Editing a helical minibinder against a Parcubacteria ubiquitin-like protein

The binder covered a methionine-rich helix, the loop after it and the neighbouring strands of a ubiquitin-like domain-containing protein from the Parcubacteria group. All structures and outcomes here were computed by a structure prediction model, and none was tested experimentally.

Target sequence: MNEEDMRKMAEDMSKISGVPKPVFLKIQYDGELQKITGKAEHSMFISEGATFSYLLHNIFIEYPEIAKRYSPGTLGFCIDGVPPKMHTPLFAGDTIIFSVPFHYSPE

Starting binder, 87 residues: PSPKELAAIAKRRKEILDKQEATVDKIAELAKKQTPKNRKAIEKYVKKFREAIKEDRARPVEEVNLDDLDLMLNLIQLNNDAVAALQ

This is the structural model for those sequences.
Amino acid sequence: MNEEDMRKMAEDMSKISGVPKPVFLKIQYDGELQKITGKAEHSMFISEGATFSYLLHNIFIEYPEIAKRYSPGTLGFCIDGVPPKMHTPLFAGDTIIFSVPFHYSPE
Amino acid sequence: PSPKELAAIAKRRKEILDKQEATVDKIAELAKKQTPKNRKAIEKYVKKFREAIKEDRARPVEEVNLDDLDLMLNLIQLNNDAVAALQ
Repeated sequence: MNEEDMRKMAEDMSKISGVPKPVFLKIQYDGELQKITGKAEHSMFISEGATFSYLLHNIFIEYPEIAKRYSPGTLGFCIDGVPPKMHTPLFAGDTIIFSVPFHYSPE
Repeated sequence: PSPKELAAIAKRRKEILDKQEATVDKIAELAKKQTPKNRKAIEKYVKKFREAIKEDRARPVEEVNLDDLDLMLNLIQLNNDAVAALQ
């Protein structure tokens, strides 16, 4: 099933349920995080208006080694050039970049 | 790709598709508790998900895209949450 078909199904299910429609996001990782994820980027569906903290929780569930290797507050996050807050809502077309600060080295 | 890499892809495909199917089965159970109109609409998409899972199980391993399978699982999980919210 291709991406366009998946987007259509997401819209139709939102109409049935009345919940906010799923929207398509892109997640990107810096070179250090790619050592854990094995990929430079991937796509994700979330409910429109879900908060950044919800997204972060789901990334840590998928890649628990990120949370294990990097203490809270050592990860960098950016949405369209701007650092998000935990309550920042996410919208269709957002690209979220996860990074490790250049000088950070977990010992 | 090496035979070892193809075997790893096949194993990961099975893991993802098994999760997709289990989640679709949950959606189908939740649909039974809905109004007849909502149940019919939900069951239409249950059928489409099951057809897509069957197609992906049968795909030659060389043509498997694991990222697409993960994205479909993510969509199916969101649909399960949406149907559960109707309860």

The binder's second helix lay along target Met9, Asp12, Met13 and Ile16, while its third covered target Met6 and the strand around Phe45. Each mutant was made from the current lead, initially the starting binder, and compared with it. Edited residues are always the binder's, and the partners they touch are the target's.

The first mutant combined Phe49Ile and Leu78Phe. Phe49 had rested on target Met9, and Leu78 on Pro22, Phe45 and Ile46. Predicted affinity was essentially unchanged, and neither edit was kept. Ile49 still met Met9, while Phe78 retained Pro22 and otherwise turned to Ala10 and Ser47, apparently an even exchange of contacts.

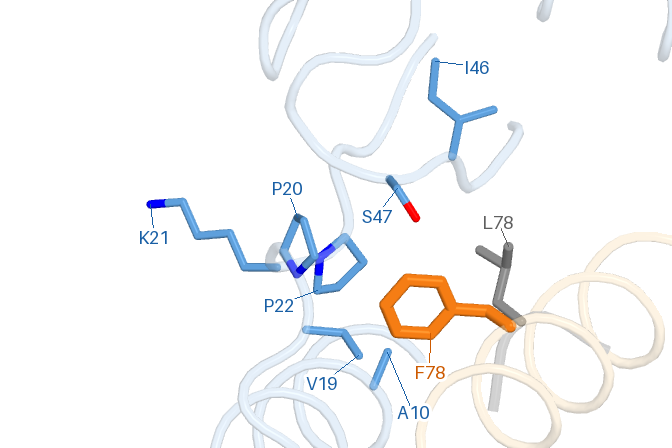
Leu78Phe near target Ala10, Pro22, Ile46 and Ser47, with the old side chain gray, the new one orange and target residues blue. Dashes in these pictures mark polar contacts in a single prediction; a bond that most other predictions lack is treated as absent in the text.

Met72Ile and Asn74Ile came next. Met72 had touched target Met1 and Met6, and Asn74 had lain against Phe45, hydrogen bonding to its backbone. The mutant ranked worse and could not be placed reliably. Isoleucine branches close to the backbone and may have fitted this helix poorly, though neither edit was isolated.

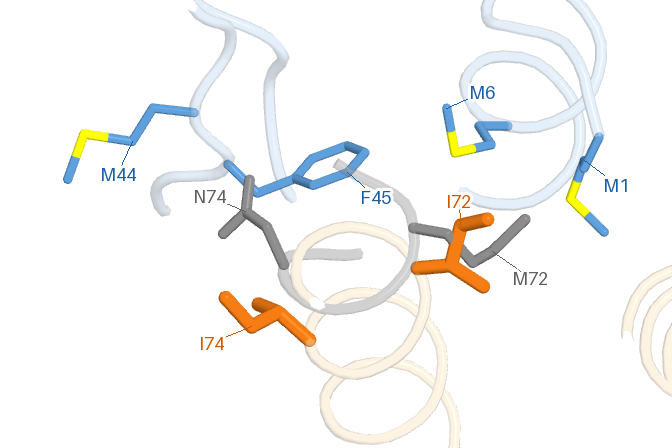
Met72Ile and Asn74Ile with target Met1, Met6, Met44 and Phe45.

Leu71Tyr was paired with Ala82Ser. Leu71 had nestled among target Met6, Phe24, Ser43, Met44 and Phe45, whereas Ala82 only grazed Met13, Ser17 and Val19. The predicted effect was strongly negative, with no dependable binding position. Crowding by tyrosine in so enclosed a site was a plausible cause, but the serine may have contributed.

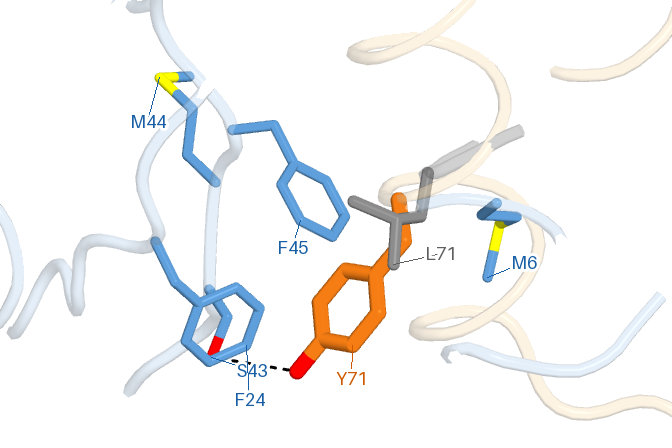
Leu71Tyr among target Met6, Phe24, Ser43, Met44 and Phe45.

Asn74Gly alone removed the side chain that hydrogen bonded to the backbone of target Phe45. The mutant ranked about level with the current lead and was not kept. Glycine hardly reached Phe45, which suggested that the bond was dispensable.

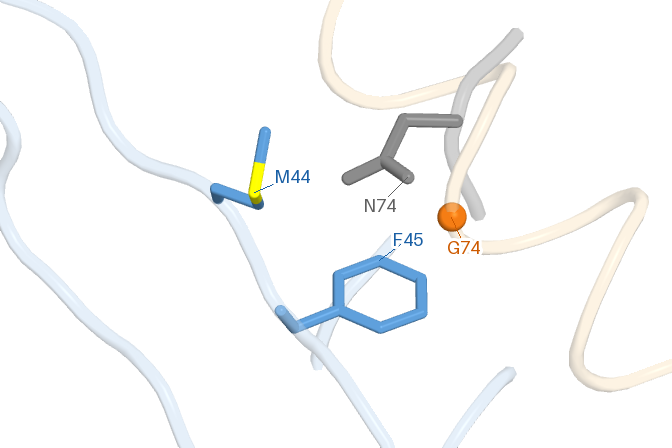
Asn74Gly beside target Met44 and Phe45.

Tyr45Lys and Asn74Val followed. Binder Tyr45 had covered target Met9, Asp12 and Met13 and hydrogen bonded to Asp12, while Asn74 held the Phe45 backbone. This mutant was predicted to bind far worse, and its placement was uncertain. A charge among the methionines, a branched residue at 74, or both could have been responsible.

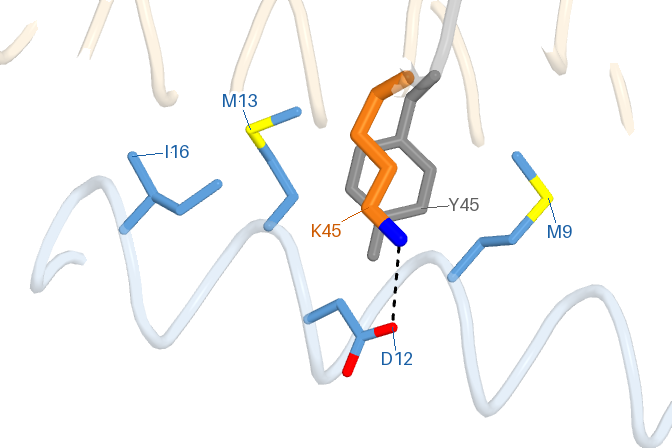
Tyr45Lys with target Met9, Asp12, Met13 and Ile16.

Leu75Ile and Leu86Tyr altered a leucine set against target Met6, Ala10 and Phe45 and another touching Ser17. Predicted affinity fell sharply, and no trustworthy complex emerged. Position 75 may have needed leucine's particular shape, although the bulky tyrosine could not be excluded as the cause.

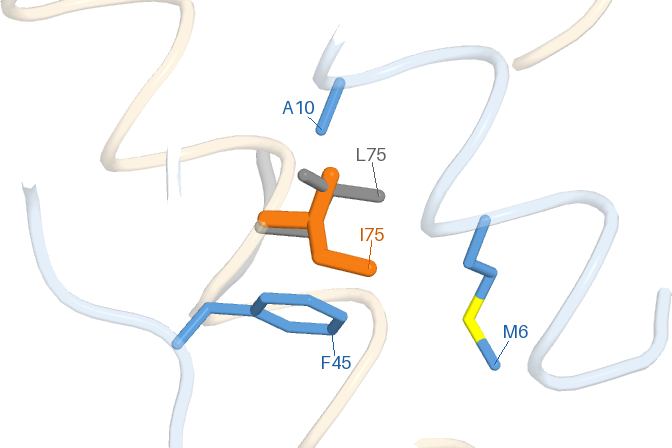
Leu75Ile facing target Met6, Ala10 and Phe45.

Ala41Ile enlarged a small second-helix residue that touched target Ile16. The mutant ranked better and became the current lead. Ile41 remained on Ile16, binder Ile42 joined it there, and Phe49 reached target Met1, although Tyr45 left Met13. The larger nonpolar side chain probably buried Ile16 more fully.

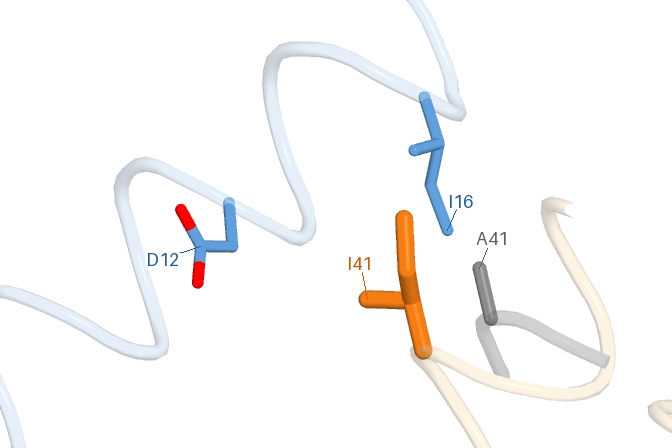
Ala41Ile near target Asp12 and Ile16.

Lys37Glu and Ala82Asn changed a lysine with no lasting target contact and an alanine that brushed Ser17 and Val19. The predicted effect was negative. Glu37 stayed clear of the target and Asn82 settled on Val19, while binder Phe49 lost target Met1 and Leu78 lost Phe45. Extra bulk at 82 may have disturbed the packing, but the charge reversal was not tested separately.

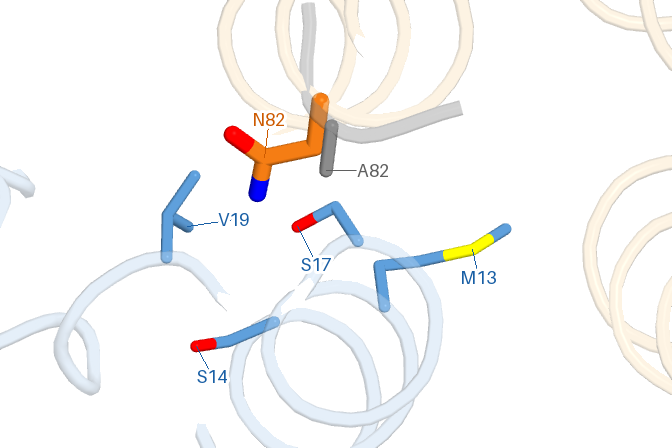
Ala82Asn with target Met13, Ser14, Ser17 and Val19.

Tyr45Ile was combined with Lys48Pro. In the current lead, Tyr45 lay on target Met9 and Asp12 and kept its hydrogen bond, while Lys48 scarcely touched Met1. This mutant was expected to be a stronger binder, and both edits were carried forward. The binder shifted, bringing Ile45, Pro48 and Phe49 onto target Met13, and binder Asp56 hydrogen bonded to the Met1 backbone. Compact nonpolar side chains probably suited the methionine surface. Proline can also bend a helix, but the two edits' contributions could not be separated.

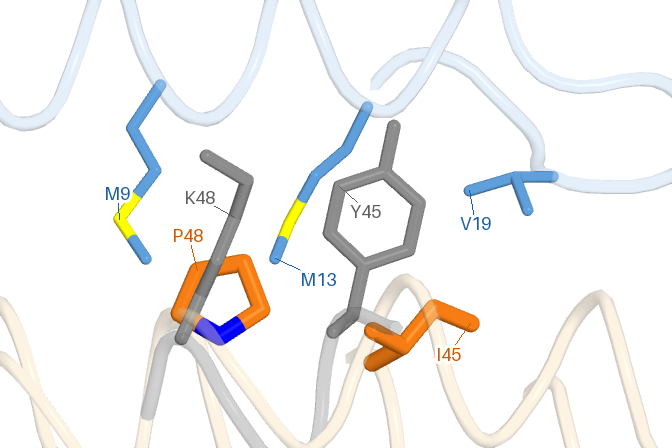
Tyr45Ile and Lys48Pro with target Met9, Met13 and Val19, the old binder laid onto the new pose.

Asn74Arg and Ala82Leu replaced the asparagine bonded to target Phe45 and an alanine that now had no consistent partner. Predicted affinity fell. Arg74 met target His42 and formed a salt bridge with Glu62, but also approached the positive Lys39, while Leu82 reached Met13 and Val19. The binder moved, and Pro48 and Phe49 left Met13. Charge repulsion or the altered fit may have outweighed the new contacts.

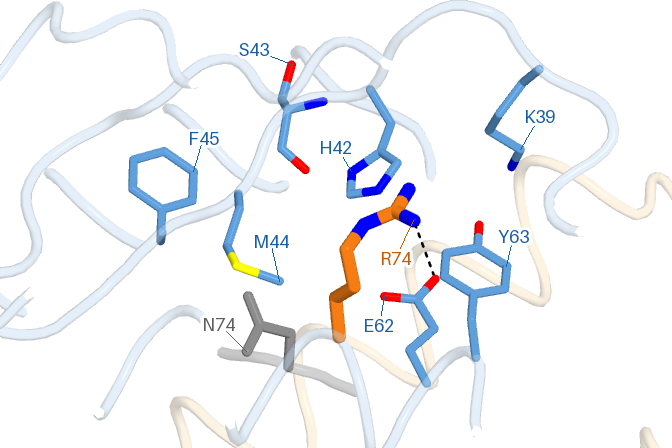
Asn74Arg near target Lys39, His42, Phe45 and Glu62.

Pro48Arg and Ala52Leu changed the proline on target Met13 and an alanine just within reach of Met1. The mutant was predicted to bind worse. The binder shifted again, with Leu52 covering Met1, Asp5 and Met9, but Arg48 only skimming Asp5 and Met9. Losing the proline's close packing may have cost more than the leucine supplied.

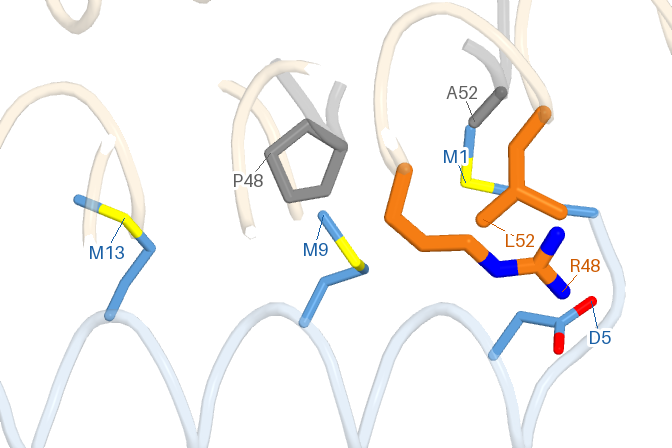
Ala52Leu and Pro48Arg with target Met1, Asp5, Met9 and Met13.

Phe49Trp and Asp67Ile enlarged the ring resting on target Met9 and Met13 and removed the salt bridge to Lys39. The mutant ranked far worse, with no reliable docking position. Either an oversized ring or the missing charge pair might have accounted for this.

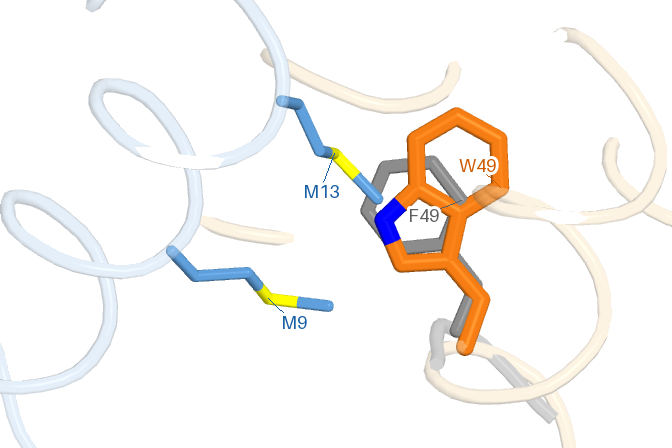
Phe49Trp near target Met9 and Met13, the variant laid onto the earlier design's pose.

Pro48Gly and Ala82Ile were then applied to the proline touching target Met13 and the alanine lacking a regular contact. The result was expected to be a weaker binder. Ile82 met Met13 and Val19, but Gly48 made only glancing contact with Met1, and the repositioned binder lost Asp56's hydrogen bond. Glycine's flexibility and small surface, or added bulk at 82, may have unsettled the fit.

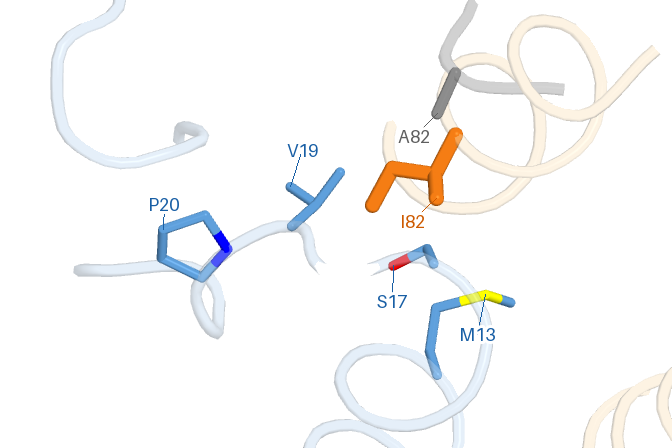
Ala82Ile with target Met13, Ser17, Val19 and Pro20.

Ala22Lys and Asn79Leu changed two residues that had no persistent target contact in the current lead. Predicted affinity rose, and the mutant took over with both edits. Lys22, in the first helix, still had no regular partner, while Leu79 packed against target Met13. Binder Asn38 gained Ile16 and a hydrogen bond to the Ser17 backbone, as Pro48 and Phe49 left Met13. Replacing an amide with leucine beside a methionine was the likelier source of the gain, though it was not tested alone.

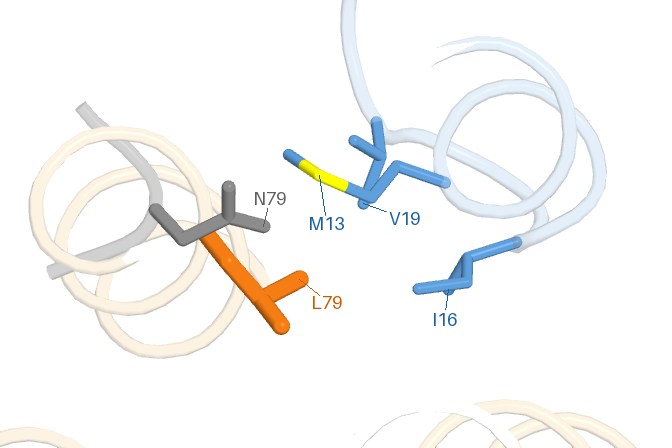
Asn79Leu near target Met13, Ile16 and Val19.

Phe49Glu was paired with Leu75Tyr. Phe49 now spanned target Met1 and Met9, and Leu75 sat amid Met6, Ala10, Met13, Pro22 and Phe45. The predicted effect was large and negative. Glu49 kept only Met1, Tyr75 traded Met13 and Pro22 for Met1 and Met9, and binder Ile45 and Pro48 came off Met9. Both edits put polar groups against nonpolar surface, a likely penalty.

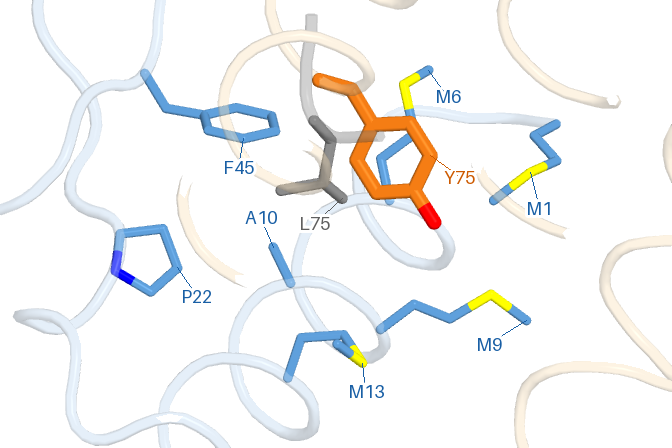
Leu75Tyr among target Met6, Met9, Ala10, Met13 and Phe45.

Phe49Leu alone replaced the ring lying on target Met1 and Met9. Predicted affinity dropped steeply. Leu49 touched the same methionines, although binder Asn38 lost Ile16 and Ser17, including its hydrogen bond. The local contacts did not explain so large a fall. Since isoleucine had been tolerated here alongside Leu78Phe in the starting binder, the ring may have mattered specifically in the later arrangement.

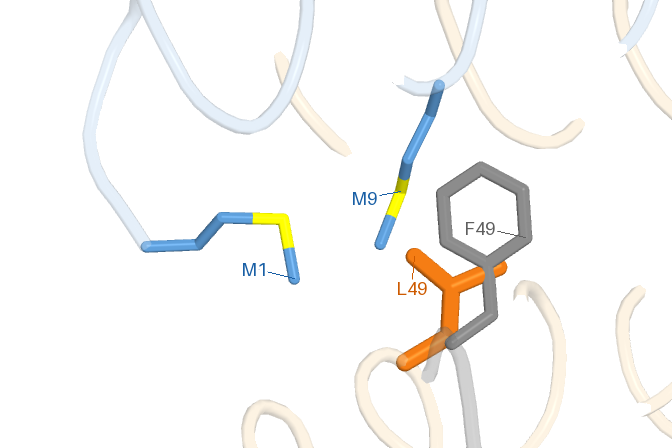
Phe49Leu beside target Met1 and Met9.

The best design overall carried Ala22Lys, Ala41Ile, Tyr45Ile, Lys48Pro and Asn79Leu. It ranked far better than the starting binder, and its interface was predicted with confidence.

Final sequence: PSPKELAAIAKRRKEILDKQEKTVDKIAELAKKQTPKNRKIIEKIVKPFREAIKEDRARPVEEVNLDDLDLMLNLIQLLNDAVAALQ

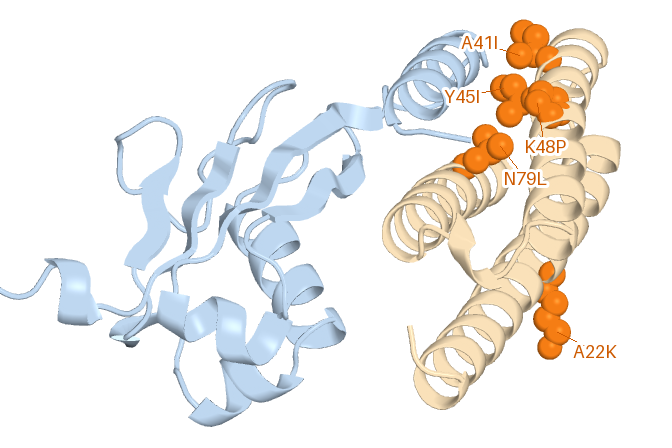
The final complex, with the target pale blue, the binder pale orange and side chains that differ from the start as orange spheres.

The predictions favored close nonpolar coverage of the target's methionines and Ile16. On the binder's second helix, that meant isoleucine at 41 against Ile16, isoleucine at 45 together with proline at 48 over the Met9 and Met13 surface, and phenylalanine at 49 on Met1 and Met9. On the third, it meant leucines at 71 and 75 against Met6 and Phe45, with Met72 and Leu78 alongside and leucine at 79 on Met13. Binder Asp67 retained its salt bridge to target Lys39, whereas the hydrogen bonds from Tyr45 and Asn74 appeared expendable.

The predictions disfavored leucine at 49 in the final arrangement. On the less certain evidence of paired edits, they also argued against charge at 45, 48 or 49, tyrosine at 71 or 75, isoleucine at 72 or 75, branched or positive residues at 74, and anything larger than alanine at 82.